# Editing a minibinder against a PTS sugar transporter subunit

Target, PTS sugar transporter subunit IIA from an Aerophobetes bacterium: MVRFSEILGKDCINLNLKSKKKKDTIRELVDLIYKAGKIKDPQKVEKELIEREKIGTTGIGGGIAVPHIMTKEISGTVMAFGRKKEGLDFDAIDGEPVKLIFLLIGPKGEEATHLRLLCRLSRFLHDTQFKKALTEAKREEDVIEAFKKKEEEEG

Starting minibinder, 67 residues: MREEKLRKLKRKYRKEFKKAIKEKLDISEEEAEEVMDEVEKALDAIDDPKKLASLFFMFLEVFIPYQ

Modelled complex:
């Protein structure tokens, strides 16, 4: 099974997001993975993510959003993490600001892998110690280490 | 009674996911078991029916093609 600590690189972590609203936040994270060389067409990826959000918000509550799509634009799973300590408006199901945002993009045809990762991430985010580690991270390396520790605890 | 309703919803959603995986994904029995293990663990972590429903439908949307 692919591990989050293996797919999430430091160049896809932004601990100080500037955006205040959903669409701008998605653009900020898409630009991050574009600059990291993970996608070729950021405008198409952004458009697909925004269209997916129209089906139903991925602001799942508890200060968390998981914008995600499956697309032909990539050949392997792409992940990014963004944080805004002040919170941002992501239309979350509980009406609260979102502080931790996880972008998860999967290649078309690998739905089982994408679903497993989405489920696992959602479960990790119910672990209050894990959430606290991400909230309190000082450097991008701290985020990767939190994922490694959580994944090692899972075996 | 909230916990009993939550357990019933989780059982219902597990059944629906298992059916959807069998019908929509062309994967081995071993892969299907691994997917269902992750689905079950994710649903078991939820202590709120609204959040449970939100995650259930978010997971189901993986099977819906985007154009």

The site centred on the target helix spanning Glu111 to His126, which displayed Leu115 and Cys119 beside Arg116, Arg120 and Arg123. Nearby lay the target's Arg52, Ile60, His68 and Ile93. All structures, and every gain, loss or preservation of binding, were computed rather than measured.

Each step edited the baseline, meaning the best design so far. Edited residues belong to the binder, and their contact partners to the target.

## 1. p.Lys50Phe/p.Lys51Leu

In the binder's third helix, Lys50 hydrogen-bonded to the backbone of target Ile93, and Lys51 to His126. With these edits, binding would probably be compromised. Phe50 only grazed Ile93, while Leu51 leaned on Ile60. The new hydrophobic contacts apparently did not repay the lost hydrogen bonds.

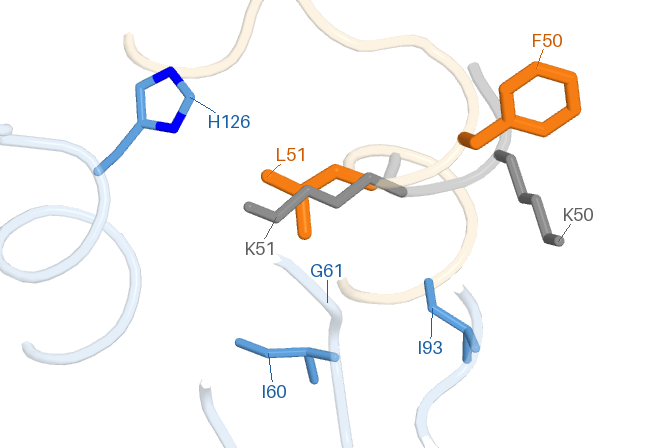
p.Lys50Phe/p.Lys51Leu near target Ile60, Ile93 and His126, with old side chains gray, new ones orange and target residues blue. The close-ups each come from a single predicted structure, whose polar contacts are dashed; only those that persist from model to model count as bonds in the text.

## 2. p.Val35Thr/p.Phe59Trp

Val35, in the second helix, touched Ala112, Leu115 and Arg116; Phe59, in the third, covered Leu115, Leu118, Cys119 and Ser122. The variant was predicted to engage the target more strongly, and it became the baseline.

Thr35 hydrogen-bonded to Arg116, whose salt bridge passed from binder Glu34 to Glu31. Trp59 kept its predecessor's partners except Leu118. A hydroxyl beside arginine plausibly helped, though neither edit was tried alone.

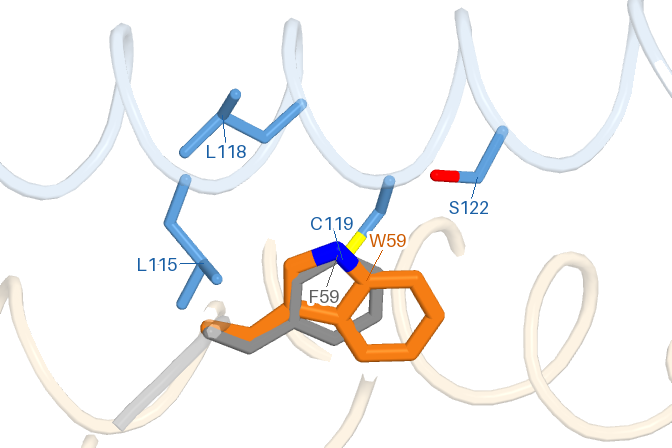
p.Phe59Trp beside target Leu115, Leu118, Cys119 and Ser122.

## 3. p.Glu61Lys/p.Phe63Asp

In the third helix, Glu61 formed a salt bridge with Arg52 and a hydrogen bond with His68, while Phe63 rested on Leu115. With these edits, the binder was expected to bind far less tightly. Neither new residue held a steady contact, and the binder shifted position. Placing positive charge near arginine and acid near leucine probably both hurt.

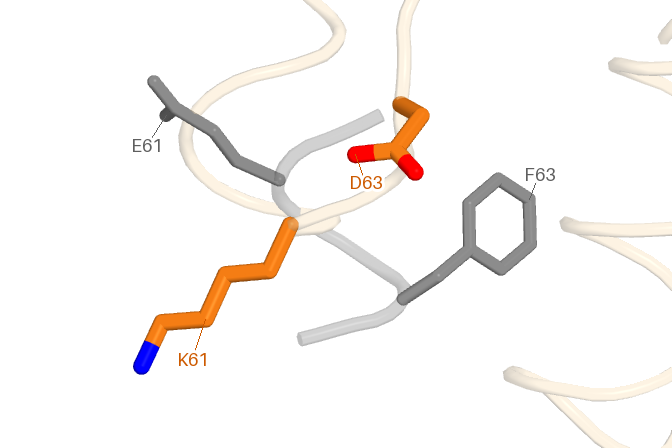
p.Glu61Lys/p.Phe63Asp, with the old binder overlaid on the new pose and no target residue close enough to draw.

## 4. p.Arg7Glu/p.Ile46Val

Arg7, in the first helix, had no stable target contact, and loop residue Ile46 brushed His126. The edited binder was predicted to bind about as avidly as the baseline, which stayed. Glu7 and Val46 behaved like their predecessors, suggesting that these peripheral positions contributed little.

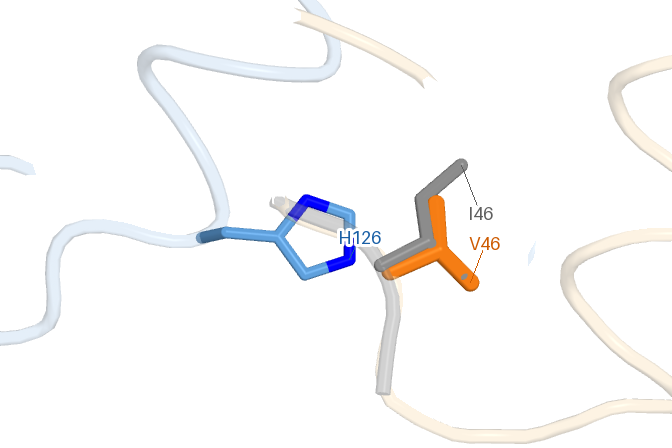
p.Ile46Val beside target His126.

## 5. p.Glu38Gln/p.Trp59Tyr

Glu38, in the second helix, formed salt bridges with Arg120 and Arg123 and touched Arg116 and Cys119. Trp59 covered Leu115, Cys119 and Ser122. These edits were expected to weaken binding greatly.

Gln38 hydrogen-bonded to Arg123 but made no salt bridges. Tyr59 hydrogen-bonded to Ser122, while binder Lys50 and Lys51 lost their hydrogen bonds. Removing negative charge from between two arginines was the likeliest cause.

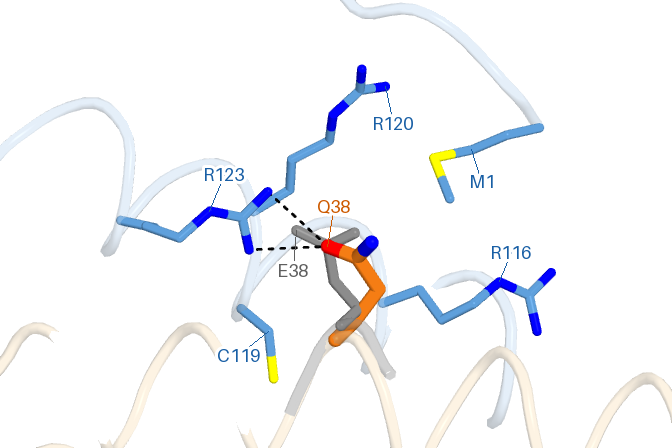
p.Glu38Gln near target Arg116, Arg120 and Arg123.

## 6. p.Glu38Pro/p.Ser54Asp

Glu38 bridged Arg120 and Arg123, while Ser54, in the third helix, skimmed Ile93. With these edits, binding would probably be severely compromised. No reliable bound arrangement emerged, so new contacts could not be read. Proline removed the charge and may also have distorted the helix.

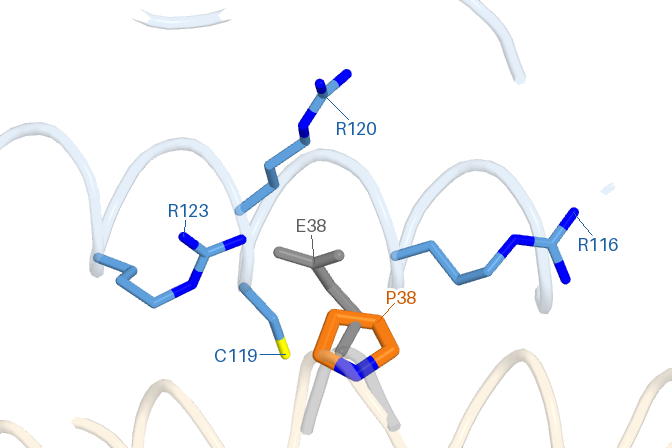
p.Glu38Pro with target Arg116, Cys119, Arg120 and Arg123.

## 7. p.Glu38Gly/p.Glu61Ile

Both glutamates paired with target arginines: Glu38 with Arg120 and Arg123, Glu61 with Arg52. The variant engaged the target far less strongly in the prediction. Gly38 scarcely reached Cys119 and Arg123, and Ile61 lay against Arg52 and Ile55. Nonpolar contact apparently could not replace charge pairing.

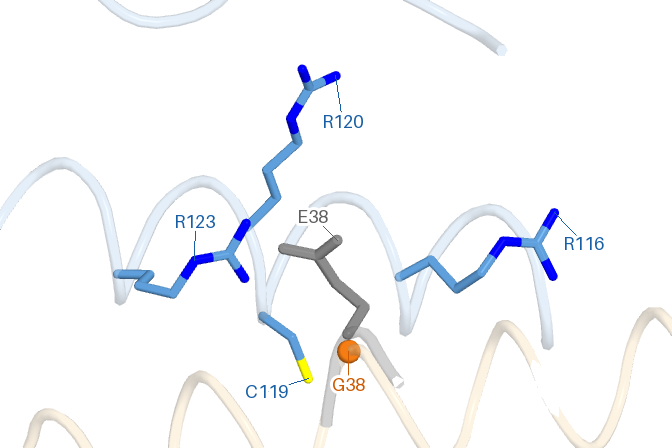
p.Glu38Gly near target Cys119, Arg120 and Arg123.

## 8. p.Trp59Phe/p.Tyr66Gly

Trp59 sat on Leu115, Cys119 and Ser122, and Tyr66, in the binder's tail, grazed Lys108. With these edits, the binder was expected to bind about as tightly, so the baseline remained.

Phe59 covered Leu115, Leu118 and Cys119, and Gly66 stayed marginal. Either aromatic ring seemed adequate at 59, hinting that Thr35 had mattered more in step 2.

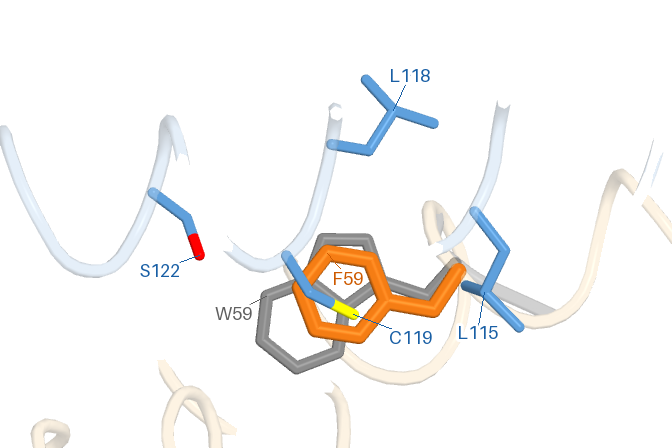
p.Trp59Phe beside target Leu115, Leu118, Cys119 and Ser122.

## 9. p.Glu31Val/p.Glu38Tyr

Along the second helix, Glu31 touched Ala112 and paired with Arg116, while Glu38 paired with Arg120 and Arg123. The edited binder was predicted to bind much less avidly. Val31 hardly met its neighbours, and Tyr38 lay against Arg116 and Arg120. The arginine cluster had lost its acidic partners, which likely explained the drop.

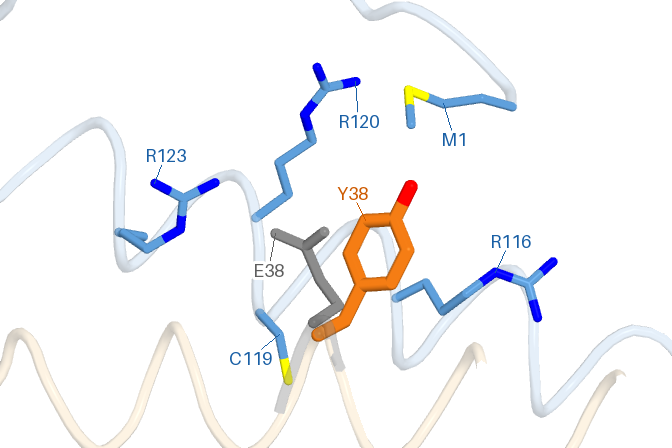
p.Glu38Tyr near target Arg116, Arg120 and Arg123.

## 10. p.Ile21Ala/p.Ser54Thr

Ile21, in the first helix, touched Leu115, and Ser54 lightly met Ile93. These edits were expected to weaken binding. Thr54 settled against Ile93, but Ala21 no longer reached the target. Alanine may have left a gap in the hydrophobic cover over Leu115, or threonine may have suited the helix less well.

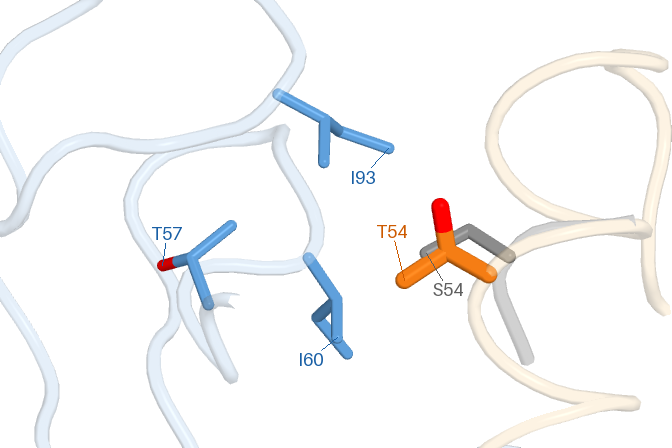
p.Ser54Thr near target Thr57, Ile60 and Ile93.

## 11. p.Lys41Thr/p.Glu61Arg

Lys41, in the second helix, lay along Arg123, and Glu61 engaged Arg52 and His68. With these edits, binding would probably be impaired. Thr41 still touched Arg123, whereas Arg61 met only Ile55. As in step 3, reversing the charge opposite Arg52 was a likely cost.

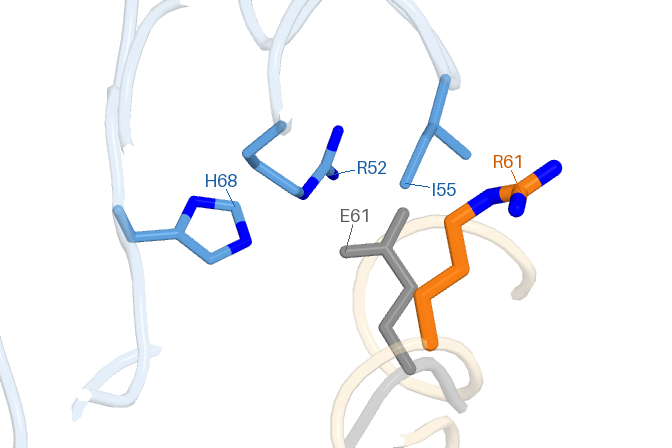
p.Glu61Arg near target Arg52, Ile55 and His68.

## 12. p.Ile21Leu/p.Glu38Lys

Ile21 contacted Leu115, and Glu38 held Arg120 and Arg123. The variant was computed to engage the target far less strongly. Leu21 only brushed Leu115, while Lys38 touched Met1 and Arg116 without either salt bridge. Repulsion from the arginines probably compounded that loss.

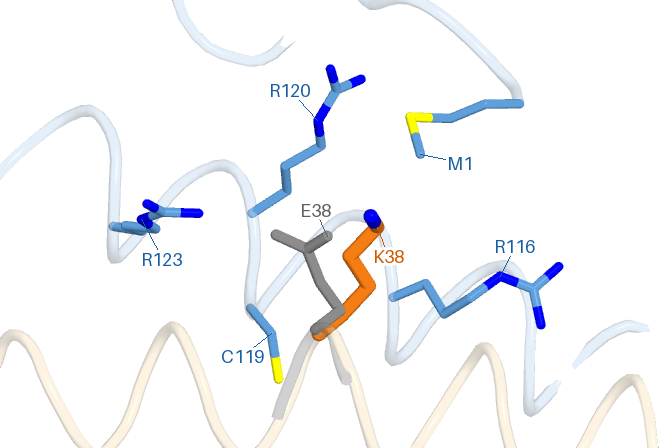
p.Glu38Lys near target Met1, Arg116, Arg120 and Arg123.

## 13. p.Glu40Lys/p.Lys51Val

Glu40, in the second helix, had no lasting target contact, and Lys51 hydrogen-bonded to His126. With these edits, the binder was expected to bind more tightly, and both were carried forward.

Lys40 stayed clear of the target, and Val51 skimmed Ile60, Ile93 and His126. Binder Ile46 now rested on His126, and binder Leu55 on Ser122, so the surfaces may have fitted more closely. Lys51's hydrogen bond appeared dispensable, shifting suspicion in step 1 toward the edit at 50.

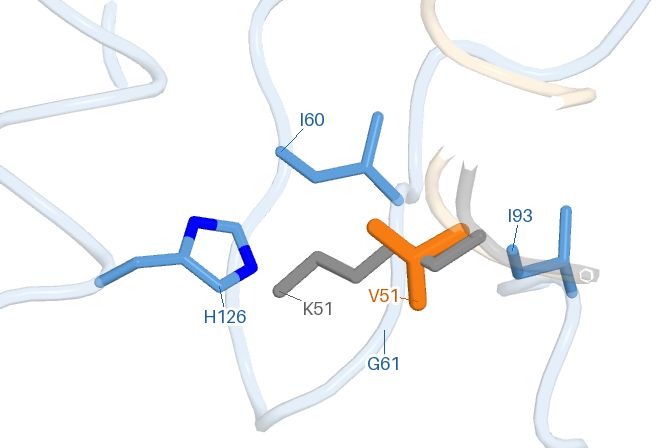
p.Lys51Val near target Ile60, Ile93 and His126.

## 14. p.Ile21Met/p.Met58Gln

Ile21 touched Leu115, and Met58, in the third helix, touched Ile60 and His68. The edited binder was predicted to bind more avidly and became the baseline.

Met21 only grazed Leu115, Gln58 met target Thr58 and His68, and binder Val62 gained His114. Binder Leu25 and Val39 each lost a partner, however, and the contacts did not clearly explain the gain.

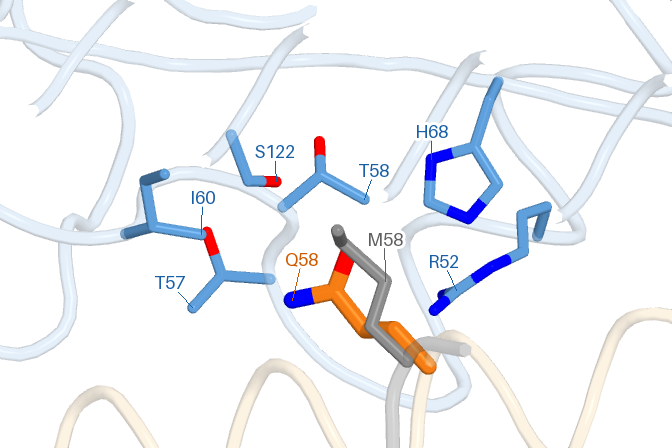
p.Met58Gln near target Thr58, Ile60 and His68.

## 15. p.Ser54His/p.Gln58Met

Ser54 rested on Ile93, and Gln58 on target Thr58 and His68. These edits were expected to leave binding roughly as it was, and neither was kept.

His54 hydrogen-bonded to the backbone of Thr57, and Met58 regained Ile60. Meanwhile, binder Val39 lost Cys119 and Trp59 lost Leu118, so gains and losses may have cancelled.

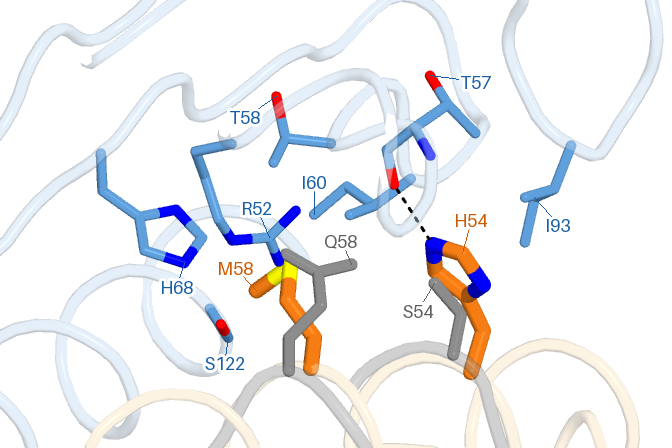
p.Ser54His/p.Gln58Met near target Thr57, Thr58, Ile60, His68 and Ile93.

## 16. p.Thr35Met/p.Lys41Trp

Thr35 touched Leu115 and hydrogen-bonded to Arg116, while Lys41 lay along Arg123. With these edits, binding would probably be badly compromised.

Met35 reached Ala112 but lost the hydrogen bond, and Trp41 hardly met Arg123. Binder Leu25, Ile27 and Glu31 lost contacts at Glu111 or Ala112, suggesting that the added bulk pried this end away.

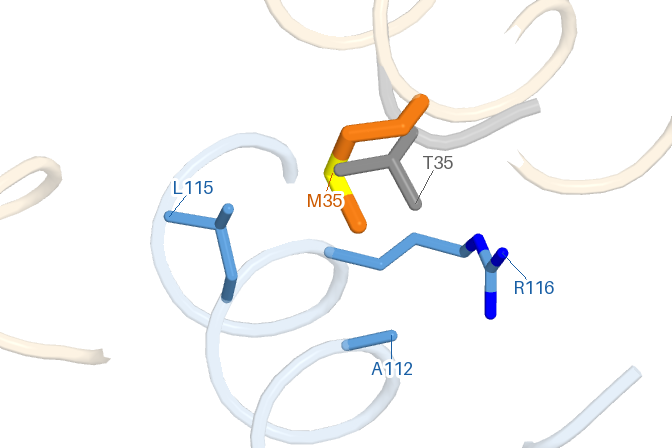
p.Thr35Met beside target Ala112, Leu115 and Arg116.

## 17. p.Phe17Leu/p.Gln58Met

Phe17, in the first helix, touched Leu115, and Gln58 met target Thr58 and His68. The variant was predicted to engage the target about as strongly as the baseline, which was retained.

Leu17 lost Leu115, but binder Val39 picked it up, perhaps compensating. Met58 kept glutamine's partners. With methionine tolerated at 58 twice, Met21 may have contributed more in step 14, though it was never isolated.

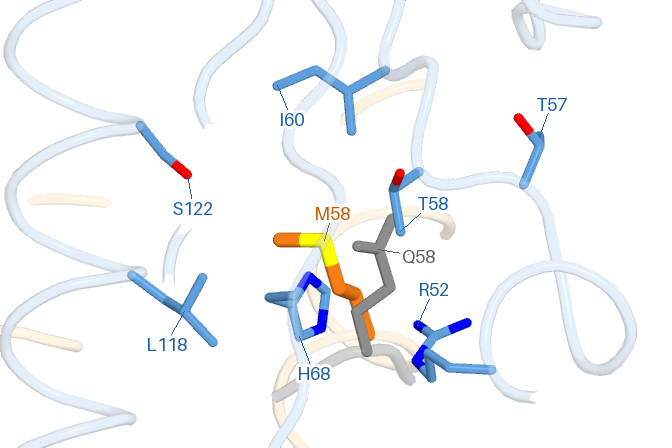
p.Gln58Met near target Thr58, Ile60 and His68.

## The best design

The design from step 14 was best overall, with a confidently modelled interface and far better predicted binding than the start. It carried p.Ile21Met/p.Val35Thr/p.Glu40Lys/p.Lys51Val/p.Met58Gln/p.Phe59Trp.

Final sequence: MREEKLRKLKRKYRKEFKKAMKEKLDISEEEAEETMDEVKKALDAIDDPKVLASLFFQWLEVFIPYQ

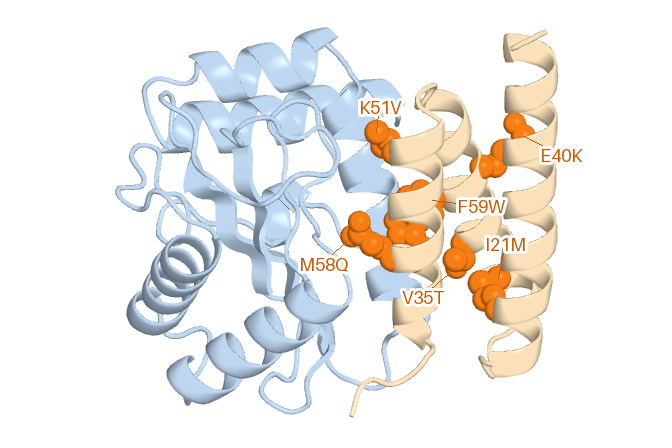
The final complex, with the target pale blue, the binder pale orange and side chains that differ from the start as orange spheres.

## What this target wants from a binder

The predictions favored acids opposite the target's arginines: binder Glu38 facing Arg120 and Arg123, Glu61 facing Arg52, and Glu31 facing Arg116. Although edits always came in pairs, every variant that replaced Glu38 fared far worse, and every one that replaced Glu61 also declined.

They also favored hydrophobic cover over target Leu115 and Cys119, with tryptophan or phenylalanine at binder position 59, supported by Val39 and Phe63. Small, hydroxyl-bearing Thr35 suited target Arg116. At the margins, the best design had valine at 51 and methionine at 21, while binder positions 7, 17, 46, 58 and 66 tolerated the changes tried.

The predictions argued against neutralizing or reversing the key acids, placing charge at 63, putting proline in the second helix, shrinking 21 to alanine, or adding bulk at 35 and 41 together.